Q: The target is a bacterial nucleic acid-binding protein: MIVVSDATPVISLLKINQLNLLHGLFQEVLIPQAVYDELTLNPAFEKEAIQIKECTFITKVEVGQESSVNLFQRVTGLDRGESEAIIYTDNEGADLILMDEIKGRKVAVQMGLNVMGTLGILLEAYEQKLLSREEIFSGLDILKNSRRFISEALYKQLIEKINNR

The starting design is an 80-residue minibinder: SERRRRREEIEEIEEILPILRQILILLLEMQIKLDEADEEDDGGGDSPDVSKMKAIIQEMKEIVIPILRPLRALRRALRQ

Predicted starting complex, target first:
Amino acid sequence: MIVVSDATPVISLLKINQLNLLHGLFQEVLIPQAVYDELTLNPAFEKEAIQIKECTFITKVEVGQESSVNLFQRVTGLDRGESEAIIYTDNEGADLILMDEIKGRKVAVQMGLNVMGTLGILLEAYEQKLLSREEIFSGLDILKNSRRFISEALYKQLIEKINNR
Amino acid sequence: SERRRRREEIEEIEEILPILRQILILLLEMQIKLDEADEEDDGGGDSPDVSKMKAIIQEMKEIVIPILRPLRALRRALRQ
């Protein structure tokens, strides 16, 4: 299984101290250079940058499709990280792209890609028993307070599924 | 030989997939520009011509995406 990620799902998992879920669910996650730069070059996230640099299950990849990424970014208005992630996923035939931003997710679907967000990652981890009930509620509270881009409908759907077991 | 035939199939797929991606990106551009034109038309709903163009773009996506997915899977399998 080949999984590619945008920056936001990685940041969200770091904020809730659950980066290891990427290993538990997917064994390895690929991030394009622009995503790696977002995660490692922002001085506001120095601790998170160290975690990414030391992480053995997140692998930086080079996209190599510069003109396609430039055109795609100009056409869609997505940021560089999202654009590289989508083009890389398309070019390599990856099985899944991890992305949270609504615009980016819609565009990725229209490119014929399979998309999962942070809440989907948490739900899958709960169903596979990689997260306890207490851990997922704690993580959801942290994400809510940090103003992550999570739809109210998806949030409620997740809560219902966890309560239903 | 089977090895030469396999290389030729991979080369054909490698030529086609970037073209399909470019077509899909151009369809996305057309969709975005039509949506922008609608917003400027004071939100009174799509003109008949805009609605027809949007339907054509959607039909073209429905042709391209089902072709793209199997070709990408085939390329990945042949590279193994």

Where do they meet?

A: Binder helix 1 lays L24, I25, L28 and I32 across a largely hydrophobic patch on the target's helices, made of L71, F72, V75, Q110 and M111. Arginines on binder helix 2 face a polar stretch around target D90 to G93, where a helix runs into a loop. All structures and outcomes here are computed predictions about the interface, not measurements.

Q: What does the first step, R21T, do?

A: Binder R21, on helix 1, forms a salt bridge with target D90 and a hydrogen bond with N91. With threonine the modelled interface improves, and this design becomes the baseline. T21 hydrogen-bonds to D90, while binder P18 and Q22 gain contacts with target Q65, S67 and S68. Binder R69 stops resting against target G112, and binder R76 loses its salt bridge to D95. The shorter side chain may let helix 1 settle closer.

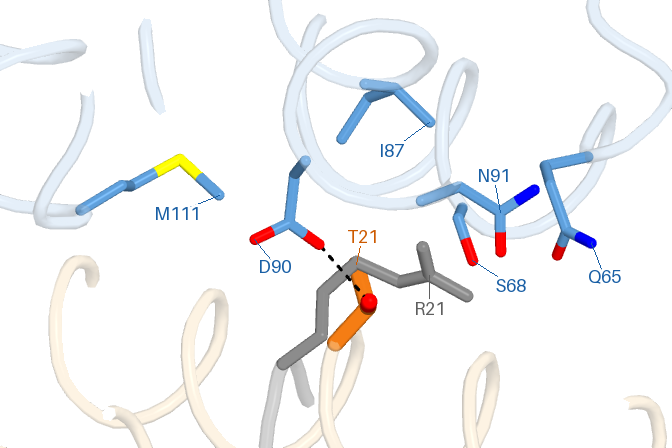
R21T near target D90 and N91, with the old side chain gray, the new one orange and target residues blue. The close-ups each come from a single predicted structure, whose polar contacts are dashed; some don't hold up in repeat predictions, and the text doesn't count them.

Q: And R72T, on helix 2?

A: Binder R72 touches target G93 and holds D90 through a salt bridge and a backbone hydrogen bond. The mutation improves the modelled interface and is kept. T72 gives up D90 and sits against target E92 and G93, which suggests that a compact residue suits this turn.

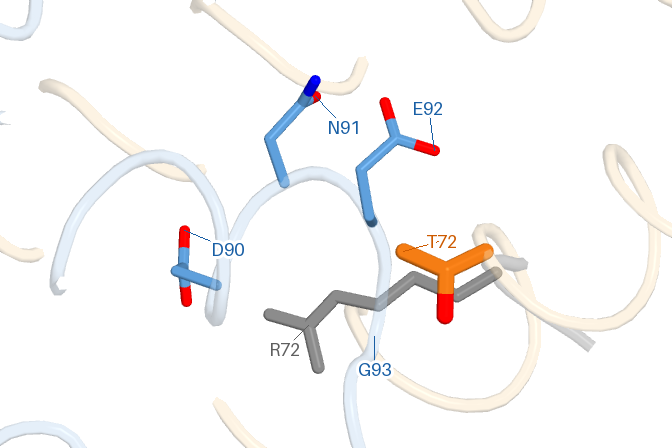
R72T beside target D90, E92 and G93.

Q: What about P18K/Q22H?

A: Binder P18 touches target Q65, while Q22 hydrogen-bonds to target S67 and S68 and leans on L71. The modelled interface improves, so both mutations join the baseline. K18 only grazes the serines. H22 hydrogen-bonds to S68 and lies against it and L71, though binder I25 loses touch with S68. The ring may fit well there, and removing proline may steady the helix, but neither mutation is tested alone.

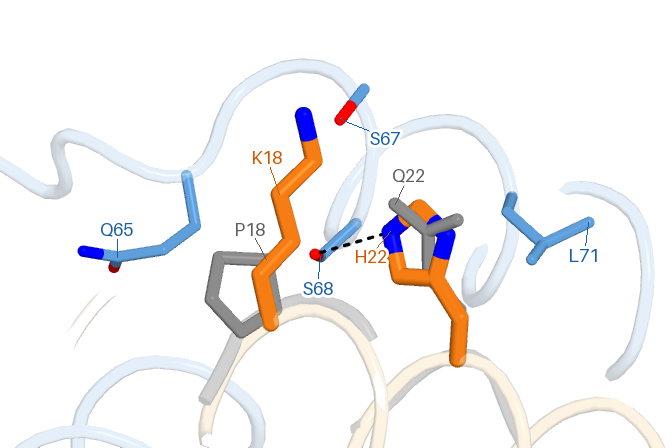
P18K/Q22H with target Q65, S67, S68 and L71.

Q: How does D35E/S51N fare?

A: Neither binder residue has a lasting contact with the target. The modelled interface is about the same, and the baseline stays. N51 remains out of contact, while the longer E35 reaches target K106 for a salt bridge. Binder I32 loses target V75, perhaps cancelling that gain.

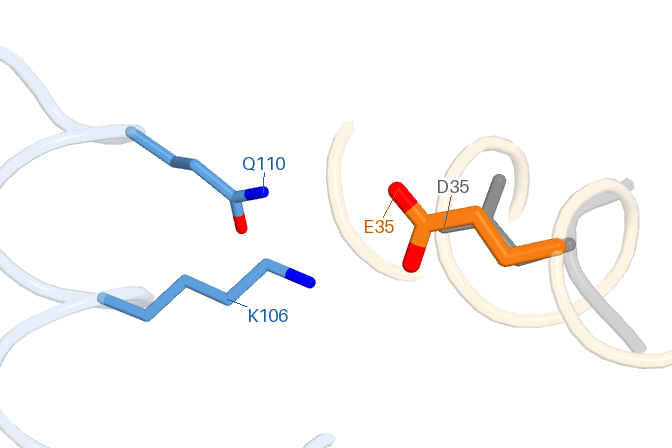
D35E near target K106 and Q110.

Q: What happens with S47N/K52A?

A: Binder S47, in the loop, and K52, on helix 2, have no regular target partner. The modelled interface holds level, and the pair is dropped. Neither replacement engages the target. Binder L28 picks up target M111, without evident benefit.

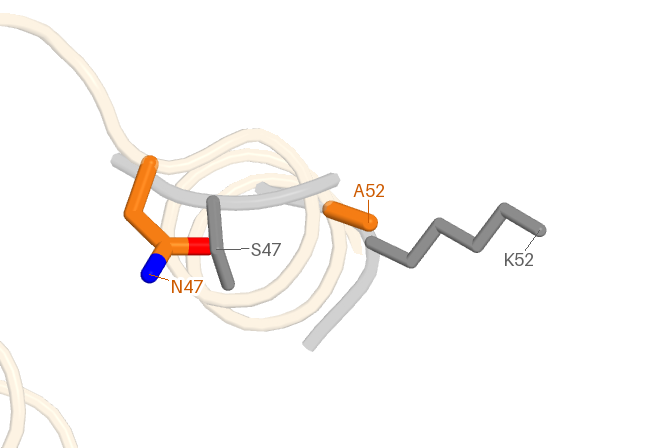
S47N/K52A, with no target residue close enough to draw.

Q: And D35E by itself?

A: Binder D35 has no stable hold on the target. Lengthening it makes little difference to the modelled interface, so D35 stays. The salt bridge to target K106 appears again, and binder I32 again leaves target V75, tying that trade to D35E. An added salt bridge need not be a net gain.

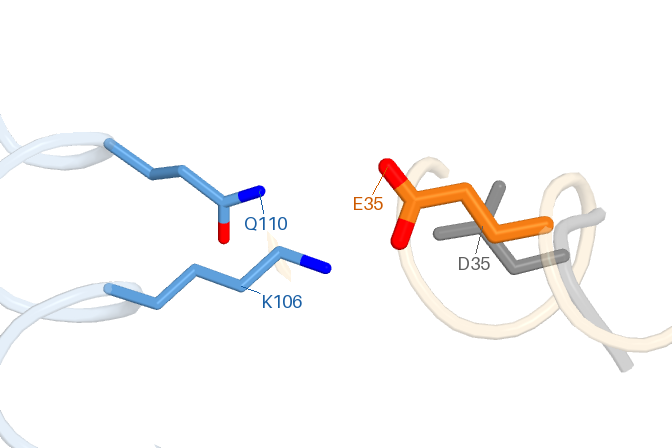
D35E alongside target K106 and Q110.

Q: What does L28Y do?

A: Binder L28 nestles against target F72 and Q110. The modelled interface deteriorates sharply, and leucine is retained. Y28 keeps Q110 but trades F72 for target T76 and V107, while binder I32 comes off V75. The larger, rigid ring probably cannot fit where leucine does in the hydrophobic patch.

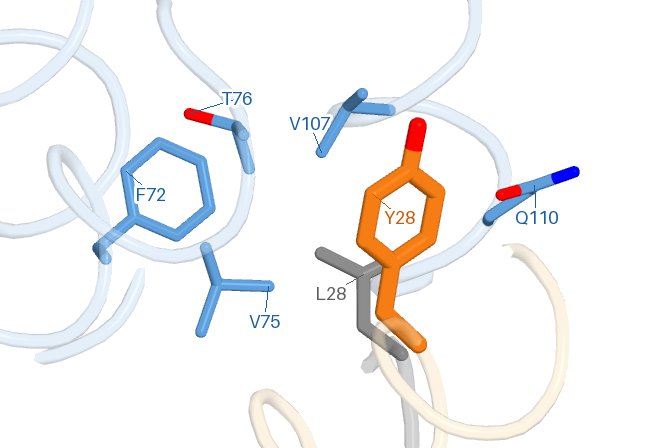
L28Y among target F72, V75, T76, V107 and Q110.

Q: How about L17K?

A: Binder L17 just brushes target N91. The modelled interface is essentially unchanged, as the baseline remains in place. K17 lies along N91 and hydrogen-bonds to its backbone, and binder R75 gains a hydrogen bond to N91 too. However, binder T72 loses target E92 and G93, so the changes may offset each other.

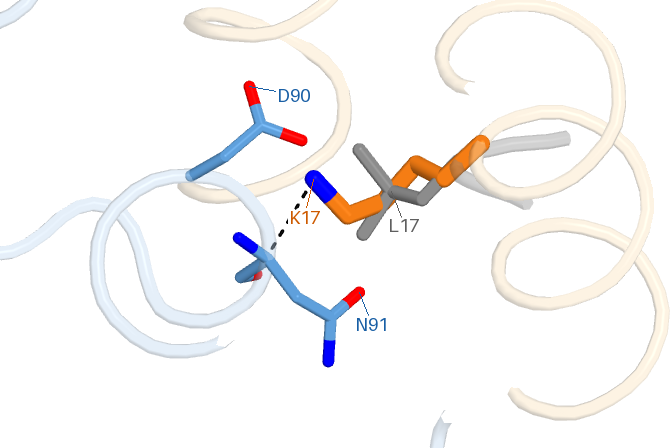
L17K next to target D90 and N91.

Q: And E15A?

A: Binder E15 does not consistently touch the target. Alanine leaves the modelled interface much as it was and is not kept. A15 finds no partner either, and a new hydrogen bond from binder R75 to target N91 brings no apparent advantage.

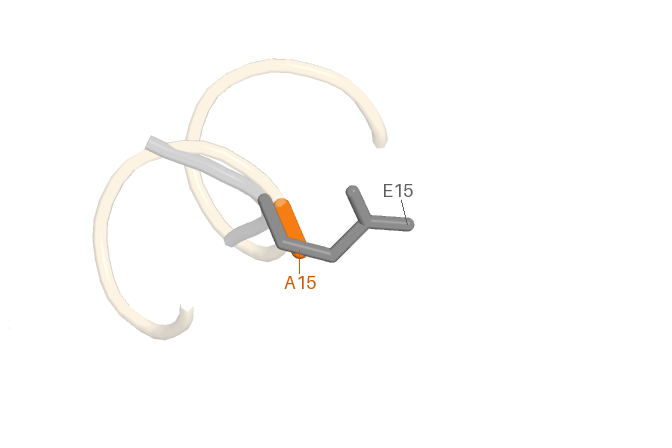
E15A, with no target residue near enough to show.

Q: What comes of T72Y?

A: Binder T72 rests on target E92 and G93. With tyrosine the modelled interface deteriorates, so threonine stays. Y72 keeps those neighbors and adds D90, including a backbone hydrogen bond. But binder L24 and I65 lose target M111, and binder R76 loses the E92 backbone. As both arginine and tyrosine trail threonine, bulk here may disturb how the binder sits.

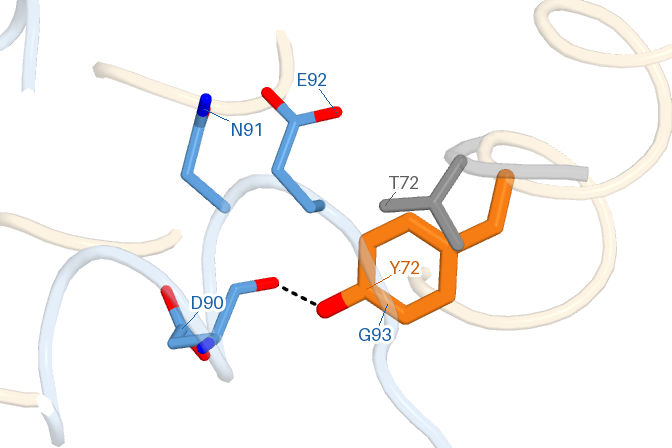
T72Y beside target D90, E92 and G93.

Q: What about R75Q/R76E?

A: Binder R75 forms a salt bridge with target E92 and hydrogen-bonds to the N91 backbone, while R76 bonds to the backbone of target E92 and G93. The modelled interface deteriorates severely, and the baseline stands. The binder cannot be placed reliably, so its new contacts are unknown. Removing positive charges and adding a negative one beside an acidic stretch is a plausible cause, though the mutations' effects cannot be separated.

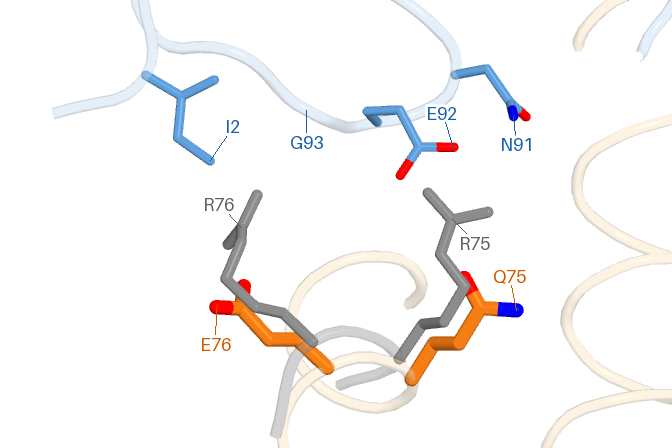
R75Q/R76E with target I2, N91, E92 and G93.

Q: How does K33R turn out?

A: Binder K33 has no persistent target contact. There is no real change in the modelled interface, and lysine is retained. R33 does not engage the target either. Binder I32 loses target V75, which suggests that this loss alone does not explain the L28Y result.

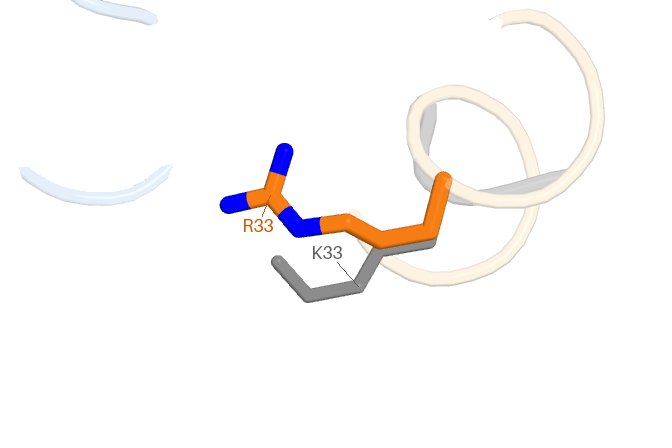
K33R, with no target residue within drawing range.

Q: And T21I?

A: Binder T21 hydrogen-bonds to target D90. The modelled interface comes out about even, so T21 stays. I21 cannot make that bond but fits against target D90 and N91. The earlier gain from R21T therefore probably owes more to replacing the long, charged arginine than to threonine's hydroxyl.

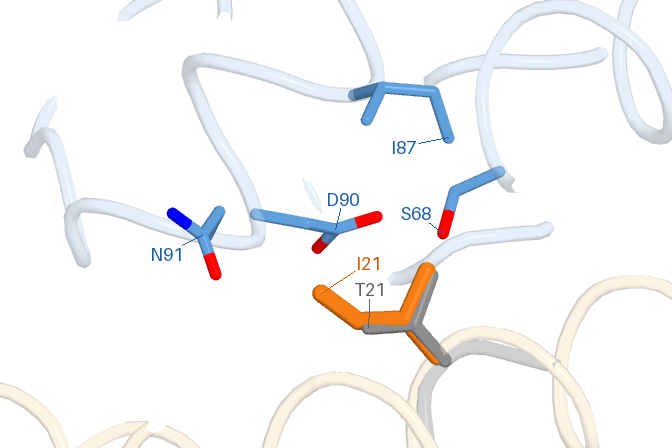
T21I near target S68, I87, D90 and N91.

Q: What does K61I do?

A: Binder K61, on helix 2, hydrogen-bonds to the backbone of target Q110. The modelled interface hardly shifts, and the mutation is set aside. I61 only skims Q110, while binder L28 gains target M111. The hydrogen bond seems either dispensable or compensated.

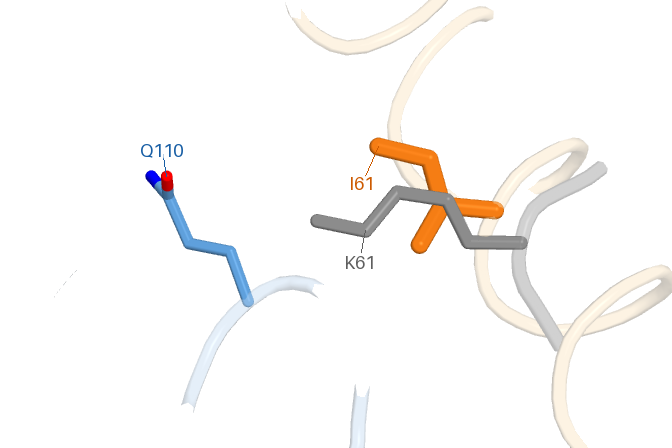
K61I beside target Q110.

Q: And L28Y/K61R?

A: Binder L28 touches target F72 and Q110, and K61 bonds to the Q110 backbone. This step makes the modelled interface deteriorate greatly and is discarded. Y28 again swaps F72 for target T76 and V107, binder I32 loses V75, and R61 touches Q110 without the hydrogen bond. Since L28Y alone does similar damage, tyrosine is the likely cause, and arginine does not rescue it.

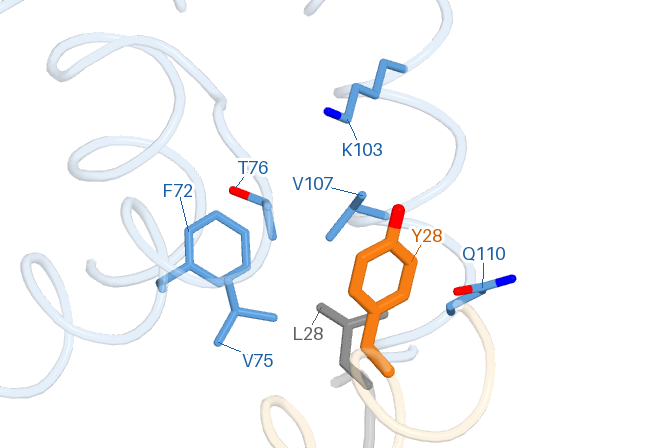
L28Y amid target F72, V75, T76, K103, V107 and Q110.

Q: Which design is best overall?

A: The one carrying P18K/R21T/Q22H/R72T, whose interface is confidently predicted and far better than the starting one: SERRRRREEIEEIEEILKILTHILILLLEMQIKLDEADEEDDGGGDSPDVSKMKAIIQEMKEIVIPILRPLTALRRALRQ

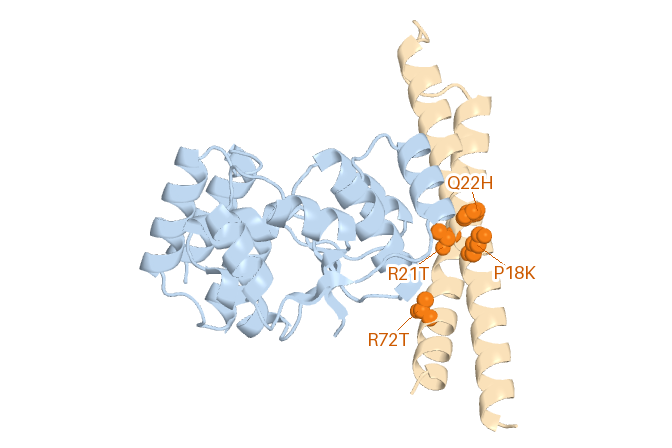
The final complex, with the target pale blue, the binder pale orange and the side chains that differ from the start as orange spheres.

Q: So what does this target want from a binder?

A: The predictions favor aliphatic side chains at binder positions 24, 25, 28 and 65 over the patch formed by target L71, F72, V75 and M111, with leucine rather than tyrosine at 28. At its edge, binder H22 meets target S68 and L71, though its benefit is seen only together with K18.

Around target D90 to G93, they favor compact residues: threonine or isoleucine at binder position 21, and threonine at 72. Farther along helix 2, R75 and R76 donate hydrogen bonds to the target backbone, while R75 and R79 pair with target E92.

They argue against arginine at 21, bulk at 72 and the R75Q/R76E pair. Mutations at peripheral binder positions, even those adding a salt bridge or hydrogen bond, bring no clear predicted gain.